# Fitting an antibody to the helical face of Ycf3

A protein surface that mixes leucines with acidic and basic side chains poses an awkward chemical problem. A binder has to cover the hydrophobic patches without stranding the neighbouring charges, which pay to give up their water. Here that surface is a mostly helical site on an archaeal protein annotated as photosystem I assembly protein Ycf3, possibly just one domain of it, and the binder is an antibody Fv.

Target sequence: MNNKEKVLLHKGMDKVKRMEFLDALEIFERVLTMNPQIPDAWNNKGVALFRLGRPEEALECYARAQEIEPENLDALRNRAFVLRSLGRMEEALETYDTVLQKGGDAIDLESTAFVLTALGRLEEAINCLLLARDKAPLDRFETEIEQLKGMIEQKRSEADSVPGESSADEENSEGKE

Starting Fv: VH: QVQLVQSGAEVKKPGSSVKVSCKASGGSLSSNNVSWVRQAPGQGLEWMGWIYPSNGKTNYAQKFQGRVIITADESSNTAYMELNSLKSEDTAVYYCAKQDYTASFKSKKSKIKLDVIWGQGTMVTVSS VL: DIVLTQTPLSLPVSLGDQASISCRSSQSLEDEDGRISLHWYLQKPGQSPKLLIYKASNRASGVPDRFSGSGSGTDFTLKISRVEAEDLGVYFCSQDKGRPRVTFGAGTKLELK

Modelled complex:
């Protein structure tokens, strides 16, 4: 990446910081015309596209960033977030699984737990948050764990009160600690 | 795999300060908290505190509260520990340490594997 | 703070012996979800500590199966089925249940008779 490309890239990133997404998009398109092998330009183009309400185009940009730089966790995180916003939860889970395999943090675990919750896998979501709590001092994890425990109790209570319906086998997630 | 490389040994006078660096390679420093642990010659391990590098939140052992400052710089992938008002009792090897794990929730059974990565240690000698 | 008491402080062995090291906590290291916050480290002479066992009984990556951990509540044990020369050093238990406060046992030196 030459100096002209670096300057233009940073100018586009400043536009993203200021929430000037149309201007940012134009800048990143110029950078990528000059050099299509810049992963940060693809990733930030995707961010601008998503904020402009163009999520499918954003996903394509994140895919290009990951092809160039496979260890790019930011592109994977952004892809997963867009997939969540589109309701494509199984694909979001697969994307977060890749992040966690590459050394994801407590926030990635929290995001994974939200996806697991949306998929109805509540015990696994709790185990995911317990791991997140062990790694980071974010008090909200306790609140989120208690909310999920309440959802499990509510579901169990409703199943027990339905006449003629046997209780479902409720298996707690058996994630290793 | 992540590796942690610390700055070199230092000799300090009582009343001065020391700042030890811990650079991560082969992975992101921000994937988990970074702890600082010290070990005086012939003694056990003593936890000093930790930092969550992505937001800079810290917690210190009460013994070191007010004397220790732990920081992180994500752009250089480096954590720092500064210990002020040094005394001879602060002569020790200082370690950084970071959790390293893989987890998978894709299948019905969650899979979690944990390790803890330690730096090589930095000897700090405080003598008059 | 949660206090960890290791016994013995020194454990002389011959190569091939079984070894057993105890760690007792001043408070239960189990949470309401049954998770155990007790870990074991080995520090060989001149080296940094290395994780052996996490969450009481899980071997860390690359740790031979001659190492095993057990226990619950306040009482924990590390066992080595056949001591090898590379196992010599100081063994520490540690706890992180009392987050943010981490504490260590005083260590058990495994050494040749």
């Amino acid at each position: 990446m030459n100096n002209k490309e670096k300057v233009l890239l940073h100018k586009g990133m400043d536009k993203v910081k200021r929430m000037e997404f149309l201007d940012a998009l134009e800048i990143f398109e110029r950078v990528l015309t000059m050099n299509p092998q810049i992963p940060d330009a693809w990733n930030n183009k995707g961010v601008a596209l998503f904020r402009l309400g163009r999520p499918e185009e954003a996903l394509e940009c994140y895919a290009r960033a990951q092809e160039i730089e496979p260890e790019n966790l930011d592109a994977l995180r952004n892809r997963a977030f867009v997939l969540r916003s589109l309701g494509r939860m199984e694909e979001a889970l697969e994307t977060y699984d890749t992040v966690l395999q590459k050394g994801g943090d407590a926030i990635d675990l929290e995001s994974t737990a939200f996806v697991l919750t949306a998929l109805g896998r509540l015990e696994e979501a709790i185990n995911c948050l317990l791991l997140a709590r062990d790694k980071a001092p974010l008090d909200r994890f306790e609140t989120e764990i208690e909310q999920l425990k309440g959802m499990i109790e509510q579901k169990r209570s409703e199943a027990d009160s339905v006449p003629g319906e046997s209780s479902a086998d409720e298996e707690n997630s058996e994630g290793k600690e | 795999q992540v590796q942690l490389v610390q700055s070199g040994a230092e000799v300090k006078k009582p009343g001065s300060s020391v700042k030890v660096s811990c650079k991560a390679s082969g992975g992101s420093l921000s994937s988990n908290n970074v702890s600082w642990v010290r070990q005086a010659p012939g003694q056990g391990l003593e936890w000093m505190g930790w930092i969550y590098p992505s937001n800079g939140k810290t917690n210190y052992a009460q013994k070191f509260q007010g004397r220790v400052i732990i920081t992180a710089d994500e752009s250089s992938n480096t954590a720092y520990m500064e210990l002020n008002s040094l005394k001879s009792e602060d002569t020790a090897v200082y370690y950084c340490a970071k959790q390293d794990y893989t987890a998978s929730f894709k299948s019905k059974k969650s899979k979690i594997k944990l390790d803890v990565i330690w730096g090589q240690g930095t000897m700090v000698t405080v003598s008059s | 703070d949660i206090v960890l008491t290791q016994t013995p402080l020194s454990l002389p062995v011959s190569l091939g012996d079984q070894a057993s090291i105890s760690c007792r906590s001043s408070q239960s290291l189990e949470d309401e979800d049954g998770r155990i916050s007790l870990h074991w480290y080995l520090q060989k002479p001149g080296q940094s500590p290395k994780l052996l066992i996490y969450k009481a009984s899980n071997r860390a990556s690359g740790v031979p199966d001659r190492f095993s951990g057990s226990g619950s509540g306040t009482d924990f044990t590390l066992k080595i089925s056949r001591v090898e020369a590379e196992d010599l050093g100081v063994y520490f238990c540690s706890q992180d249940k009392g987050r943010p406060r981490v504490t260590f046992g005083a260590g058990t030196k495994l050494e040749l008779k």

Every structure and binding effect described here is computed rather than measured. Numbering runs sequentially along each chain and follows no antibody scheme. Each candidate is made from the working design, the best so far, and compared with it.

## 1. Heavy-chain L114Y

With heavy-chain L114Y, the Fv is predicted to be about on par with the working design. Neither leucine nor tyrosine at this CDR-H3 position keeps hold of the target, so the ring has no obvious work to do. Heavy-chain Tyr101 and Phe105 pick up contacts with target Leu131, to no evident benefit, and the substitution is not kept.

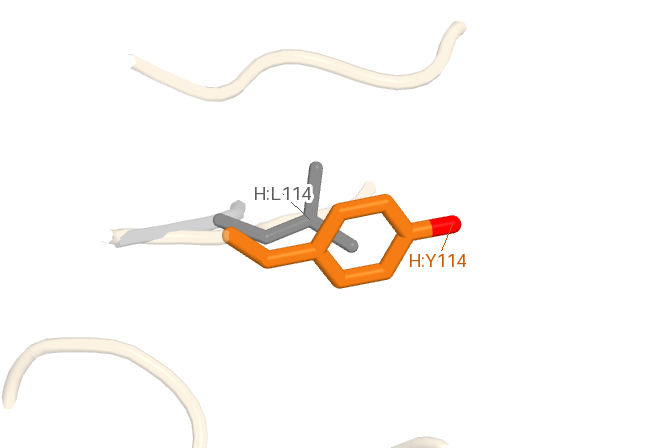
Heavy-chain L114Y has no target residue near enough to draw; close-ups show old side chains in gray, new ones in orange and target residues in blue. Each close-up shows one of several predicted models, with close polar atoms joined by dashes; the text goes by what most predictions agree on, which may be fewer bonds.

## 2. Heavy-chain S30Y

The heavy-chain S30Y variant's predicted affinity is much the same as the working design's. This CDR-H1 position makes no lasting target contact with either side chain, and heavy-chain Tyr101 loses touch with target Leu109 at no apparent cost. Ser30 stays.

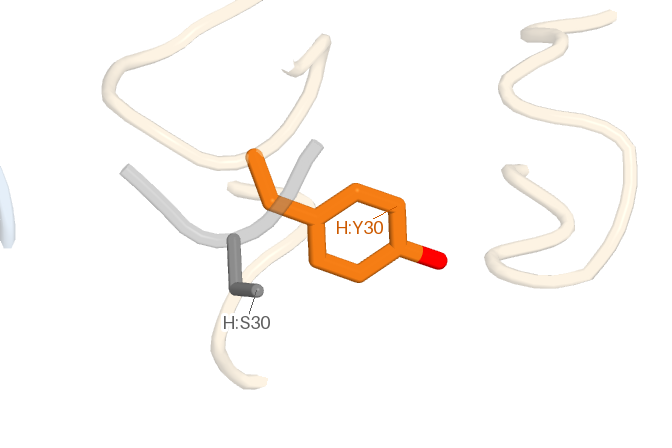
Heavy-chain S30Y, with no target residue within drawing range.

## 3. Heavy-chain N32G + K57Y

The candidate with heavy-chain N32G + K57Y is expected to bind about as avidly as the working design. In CDR-H1, Asn32 rests against target Lys135, and in CDR-H2, Lys57 lies against target Pro137; their replacements only graze those partners. The salt bridge from light-chain Lys55 to target Asp134 also goes, while heavy-chain Tyr101 gains target Leu131. The lost contacts seem individually dispensable, and neither substitution is kept.

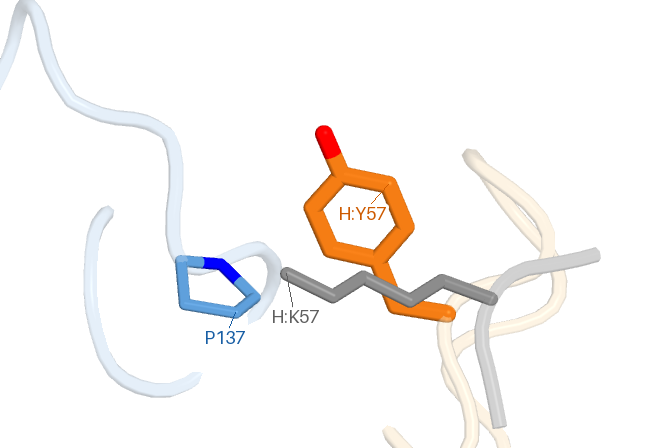
Heavy-chain K57Y beside target Pro137, with the old binder laid onto the new pose.

## 4. Heavy-chain F105P + light-chain I36A + R99E

Heavy-chain F105P + light-chain I36A + R99E gives a predicted poorer binder than the working design. The candidate cannot be placed reliably, so we can only consider what it gives up. Heavy-chain Phe105 in CDR-H3 nestles among target Leu100, Thr112, Leu116 and Cys128, with its backbone hydrogen-bonded to Asp97 and Arg121. Proline lacks both the ring's reach and an amide hydrogen.

Light-chain Arg99 in CDR-L3 hydrogen-bonds to the backbone of target Asp134, where glutamate could not donate and might be repelled. Light-chain Ile36 has no persistent contact but could support CDR-L1. Any of these might explain the loss, and all are discarded.

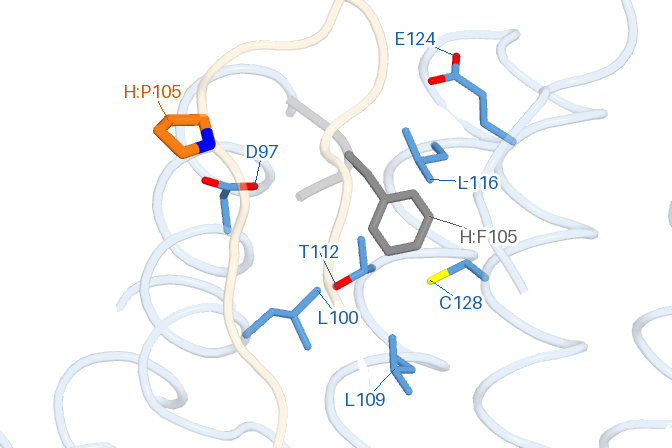
Heavy-chain F105P, laid onto the earlier design's pose, among target residues including Asp97, Leu100, Thr112, Leu116 and Cys128.

## 5. Heavy-chain N32Y

For heavy-chain N32Y, the computed affinity roughly matches that of the working design. Tyrosine leans on target Lys135 just as asparagine does. Since glycine was also tolerated in candidate 3, this position appears fairly indifferent to size. Asn32 stays.

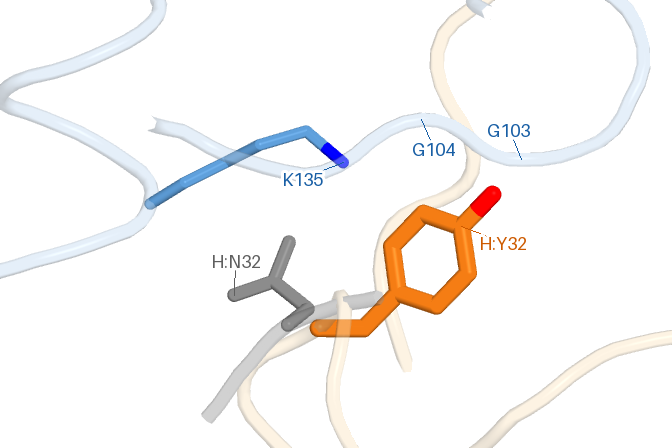
Heavy-chain N32Y near target Gly103, Gly104 and Lys135.

## 6. Heavy-chain S110Q + light-chain Y54H

The Fv with heavy-chain S110Q + light-chain Y54H is predicted to bind about as avidly as the working design. In CDR-H3, Ser110 only brushes target Glu124 and the C-terminal tail, whereas the longer glutamine settles against Glu124 and Asn127. In the light-chain framework, histidine gives up Tyr54's contact with target Glu177, and elsewhere light-chain Arg99 comes close to the like-charged target Arg133. Gains and losses may cancel, or may all be small. Neither substitution is kept.

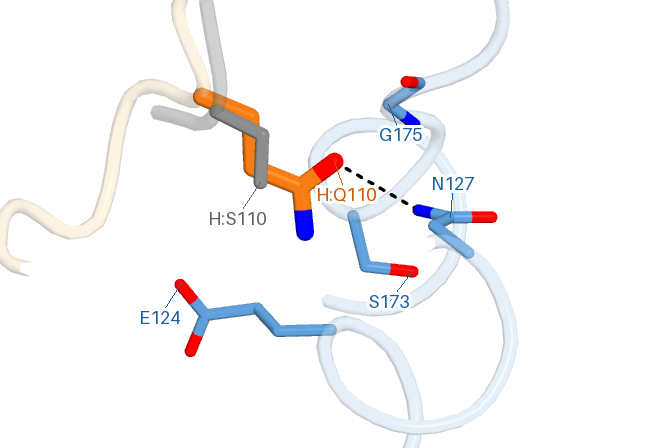
Heavy-chain S110Q with target Glu124, Asn127, Ser173 and Gly175.

## 7. Heavy-chain N32Y + Y52F + Y101T

Heavy-chain N32Y + Y52F + Y101T leaves the Fv roughly level with the working design in the predictions. Tyr32 again meets target Lys135. Phe52 in CDR-H2 preserves the tyrosine's contacts with target Ala136 and Pro137 and adds Lys135, suggesting that the hydroxyl is unnecessary.

In CDR-H3, Thr101 surrenders the tyrosine's hydrogen bond to the backbone of target Gly104 and only skims Leu131 and Lys135. The light-chain Lys55 salt bridge lapses again. Tyr101 thus looks replaceable, but the working design stands.

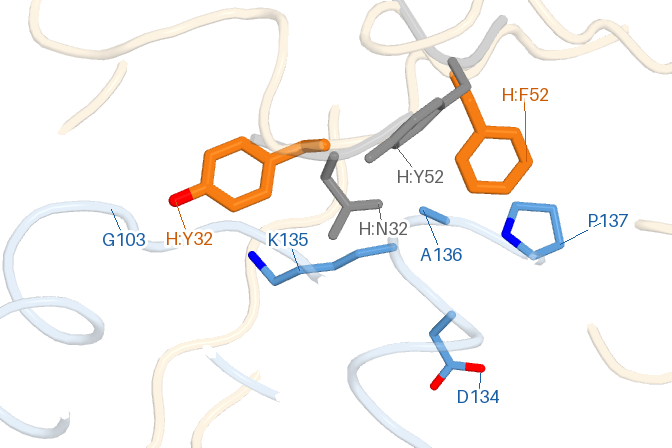
Heavy-chain Y52F and N32Y around target Lys135, Ala136 and Pro137, with the old binder laid onto the new pose.

## 8. Heavy-chain S31N + light-chain R35Q

The predicted affinity of heavy-chain S31N + light-chain R35Q is higher than that of the working design. Heavy-chain Ser31 in CDR-H1 scarcely reaches the target, but asparagine hydrogen-bonds to Asp105 and lies against Ile107. Heavy-chain Tyr101 also bonds to the backbone of target Asp105, and heavy-chain Gln99 meets Lys135.

In CDR-L1, Gln35 keeps arginine's contact with target Leu130 while dropping salt bridges to Asp134 and Glu177. Exposed ion pairs often contribute little, so a better-seated heavy chain could outweigh them, though the two effects cannot be separated. Both substitutions enter the working design.

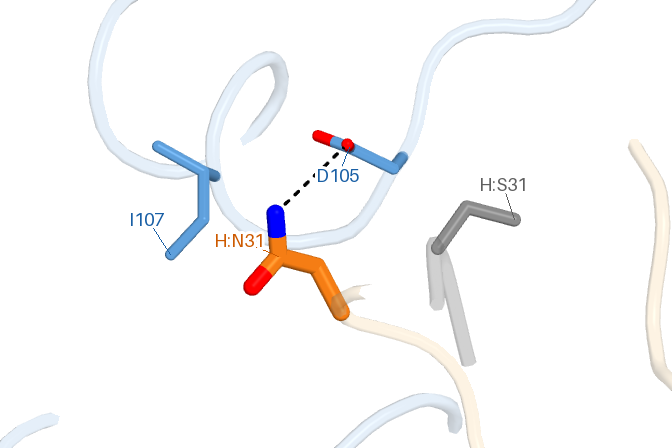
Heavy-chain S31N beside target Asp105 and Ile107, with the old binder laid onto the new pose.

## 9. Light-chain D33H

The binder with light-chain D33H is expected to hold the target more avidly than the working design. Asp33 in CDR-L1 touches target Leu130 and forms salt bridges with Arg133 and Lys149. Histidine trades those bridges for hydrogen bonds to Glu142 and Lys149, and lies against Leu130, Ile145 and Lys149.

As a lone substitution, it earns the credit. Imidazole plausibly suits this mixed patch because it offers a flat face to hydrophobic groups and can both donate and accept hydrogen bonds. His33 is carried forward, although its light-chain neighbour Glu32 now sits near the like-charged target Glu142.

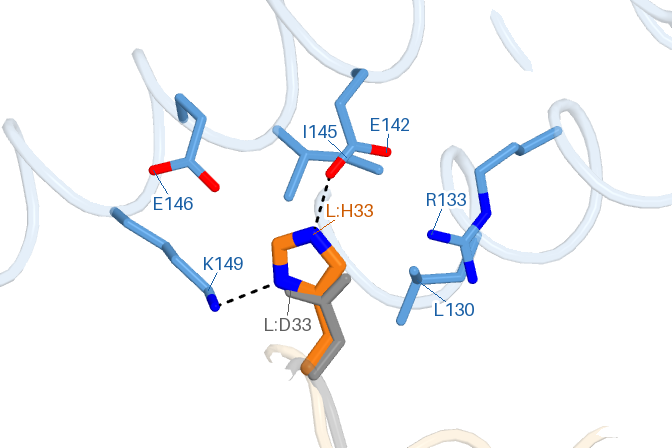
Light-chain D33H among target Leu130, Arg133, Glu142, Ile145, Glu146 and Lys149.

## 10. Heavy-chain Y52I + light-chain D31S

Heavy-chain Y52I + light-chain D31S is predicted to make a far poorer binder than the working design. No trustworthy binding mode emerges. Heavy-chain Tyr52 covers target Ala136, Pro137 and Leu138, and since phenylalanine was tolerated there, branched isoleucine may lack a needed flat surface. Serine also removes the salt bridge from light-chain Asp31 in CDR-L1 to target Arg133. Either loss, or both, could be responsible, and the pair is dropped.

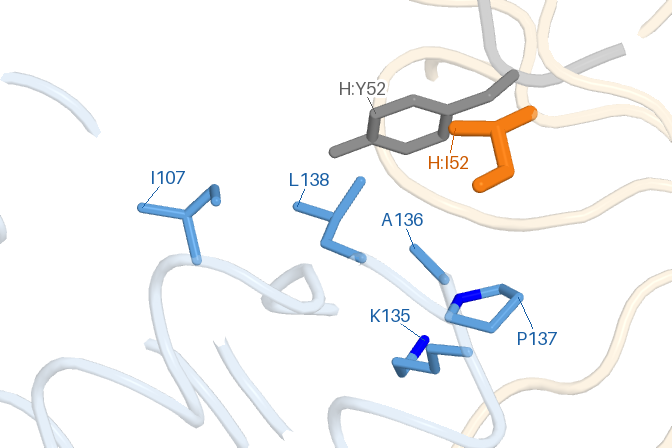
Heavy-chain Y52I with target Ile107, Lys135, Ala136, Pro137 and Leu138.

## 11. Heavy-chain N31H + F105V

With heavy-chain N31H + F105V, modelled affinity stays close to that of the working design. His31 still touches target Asp105 and Ile107 but loses the hydrogen bond. Val105 keeps the backbone bonds to target Asp97 and Arg121 and stays against Leu100 and Thr112, though it no longer reaches Leu116 or Cys128.

Nearby, heavy-chain Ala103 gains a backbone bond to target Leu100, and heavy-chain Lys106 pairs with Glu94, perhaps compensating. Position 105 seems able to do without an aromatic ring. Neither substitution is adopted.

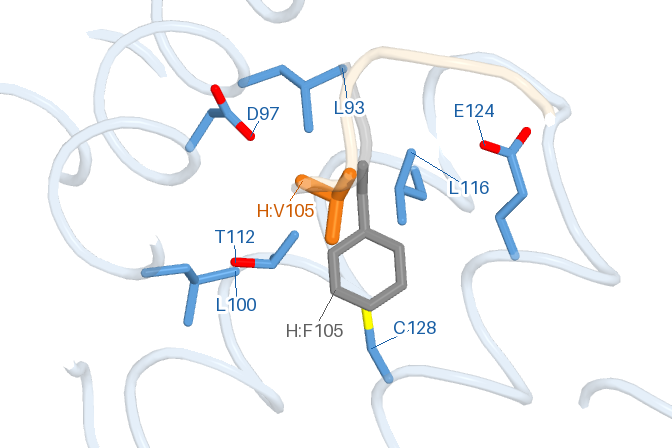
Heavy-chain F105V among target residues including Asp97, Leu100, Thr112, Leu116 and Cys128.

## 12. Heavy-chain F105I + S110L + L114Y

The candidate with heavy-chain F105I + S110L + L114Y is predicted to bind more avidly than the working design. Ile105 leaves phenylalanine's contacts for target Leu93 and Asp97, keeping the backbone bond to Asp97 but not Arg121. Leu110 exchanges serine's hydrogen bond to target Glu124 for contact with Asn127, Cys128 and Leu131, and heavy-chain Ala103 bonds backbone to backbone with target Leu100 and Gln101.

CDR-H3 appears to spread its hydrophobic contact differently across the helices. Tyr114 still has no lasting partner and was neutral alone, which points toward the other two substitutions without isolating either. All three are carried forward.

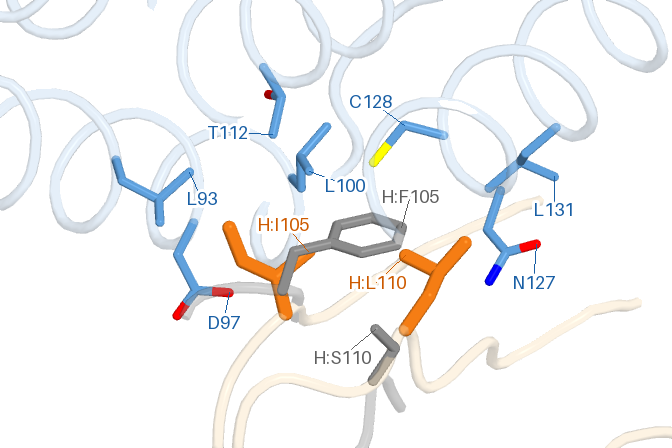
Heavy-chain F105I and S110L with target residues including Leu93, Asp97, Asn127, Cys128 and Leu131.

## 13. Heavy-chain N31P + L110R + light-chain R99K

Heavy-chain N31P + L110R + light-chain R99K yields a weaker predicted binder than the working design. The Fv adopts a different pose. Heavy-chain Arg110 abandons leucine's patch for salt bridges with target Asp105 and Asp108, beside the like-charged Arg77. Heavy-chain position 31 moves from target Asp105 to Arg140, and light-chain position 99 moves from Arg133 to a salt bridge with Glu142.

A charge may be unwelcome against target Cys128 and Leu131, and proline may distort CDR-H1, but the cause is unresolved. The new ion pairs do not rescue the candidate, which is discarded.

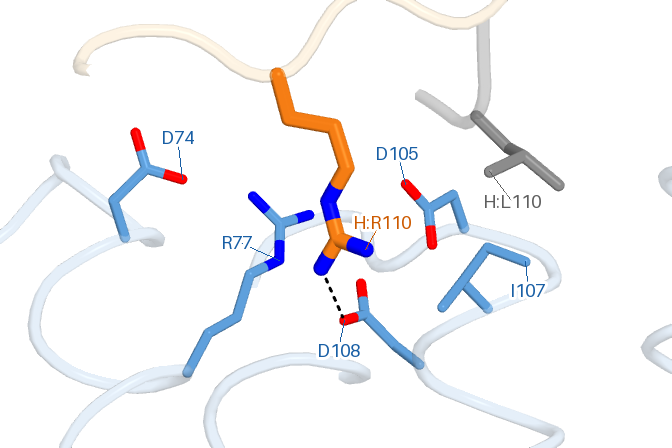
Heavy-chain L110R near target Arg77, Asp105, Ile107 and Asp108, with the old binder laid onto the new pose.

## 14. Heavy-chain Y101I + light-chain P100K

The heavy-chain Y101I + light-chain P100K variant's computed affinity exceeds that of the working design. Heavy-chain Tyr101 by now rests on target Leu131 and Lys135. Isoleucine keeps the Leu131 contact and hydrogen-bonds to Lys135 through its backbone, while heavy-chain Ala103 loses its bond to target Leu100.

A compact hydrophobe may let the main chain approach while covering Leu131 better than threonine did. Light-chain position 100 has no sustained target contact before or after, but replacing proline could relax CDR-L3, so the credit is uncertain. Both substitutions are kept.

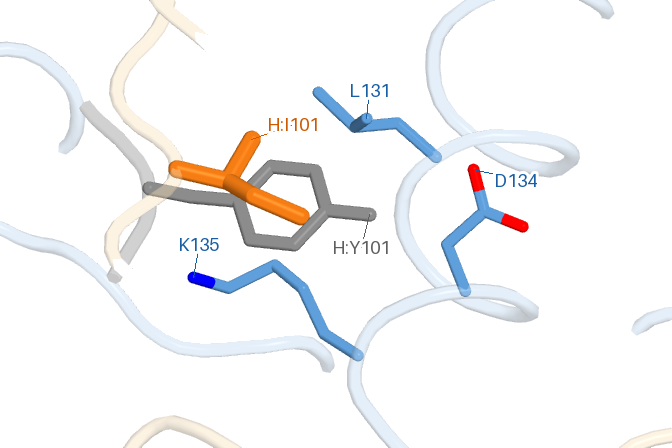
Heavy-chain Y101I beside target Leu131, Asp134 and Lys135.

## 15. Heavy-chain N32A + I112V + light-chain E32K

The Fv with heavy-chain N32A + I112V + light-chain E32K is expected to bind more avidly than the working design. Light-chain Glu32 faces the like charges of target Glu142 and Glu146, and lysine converts that repulsion into salt bridges with both. This is the most natural explanation, though it is not tested alone.

Heavy-chain Ala32 gives up a hydrogen bond to target Lys135, at a position already seen to be tolerant, and Val112 in CDR-H3 keeps isoleucine's contact with Leu131. Heavy-chain Gln99 and Ser104 gain hydrogen bonds to the target's Asp134 backbone and to Asp97, respectively. All three substitutions are kept.

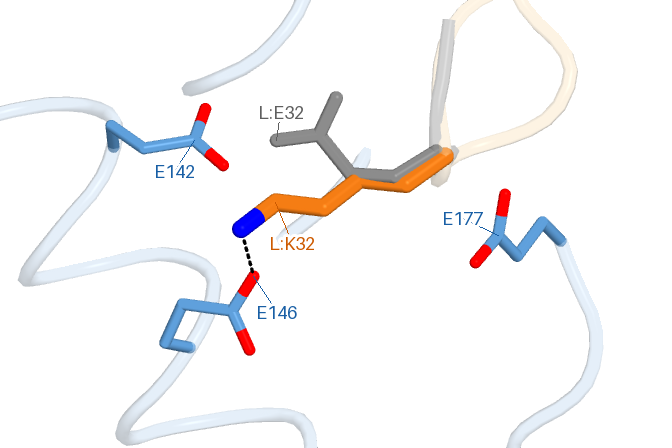
Light-chain E32K with target Glu142, Glu146 and Glu177.

## What this target wants from a binder

Candidate 15 is the best design overall, with a confidently modelled interface and far better predicted binding than the start. It carries heavy-chain S31N + N32A + Y101I + F105I + S110L + I112V + L114Y and light-chain E32K + D33H + R35Q + P100K.

Final Fv: VH: QVQLVQSGAEVKKPGSSVKVSCKASGGSLSNANVSWVRQAPGQGLEWMGWIYPSNGKTNYAQKFQGRVIITADESSNTAYMELNSLKSEDTAVYYCAKQDITASIKSKKLKVKYDVIWGQGTMVTVSS VL: DIVLTQTPLSLPVSLGDQASISCRSSQSLEDKHGQISLHWYLQKPGQSPKLLIYKASNRASGVPDRFSGSGSGTDFTLKISRVEAEDLGVYFCSQDKGRKRVTFGAGTKLELK

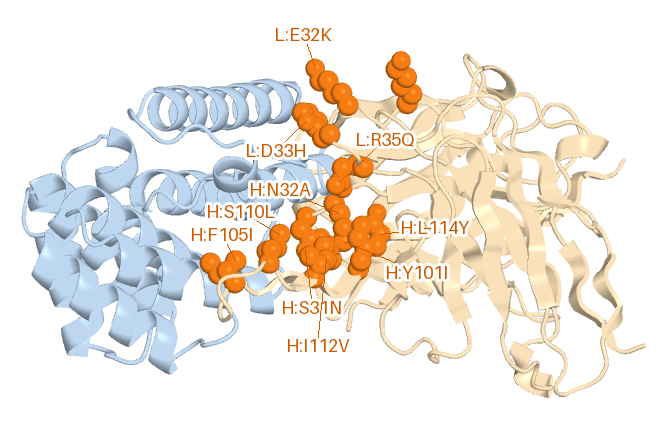
The whole final complex, with the target in pale blue, the binder in pale orange and side chains that differ from the start as orange spheres.

The predictions favor aliphatic side chains in CDR-H3: heavy-chain Ile101, Leu110 and Val112 around target Leu131, and Ile105 against Leu93, with the loop's backbone free to bond to Asp97, Leu100 and Gln101. They also favor keeping an aromatic ring at heavy-chain 52, alongside Trp50 over target Pro137, and a small polar residue such as asparagine at heavy-chain 31 near Asp105.

In CDR-L1, the favored pattern is light-chain Asp31 opposite target Arg133, Lys32 opposite Glu142 and Glu146, and His33 across the mixed patch from Leu130 to Lys149, where a neutral Gln35 suffices beside Leu130.

Added bulk at heavy-chain 30, 32 or 114 brings no predicted gain on its own. The predictions argue against an acid at light-chain 32, proline at heavy-chain 31 or 105, arginine at heavy-chain 110, glutamate at light-chain 99, and losing the heavy-chain 52 ring together with light-chain Asp31. Each of these warnings rests on combined substitutions, so the individual blame remains an inference.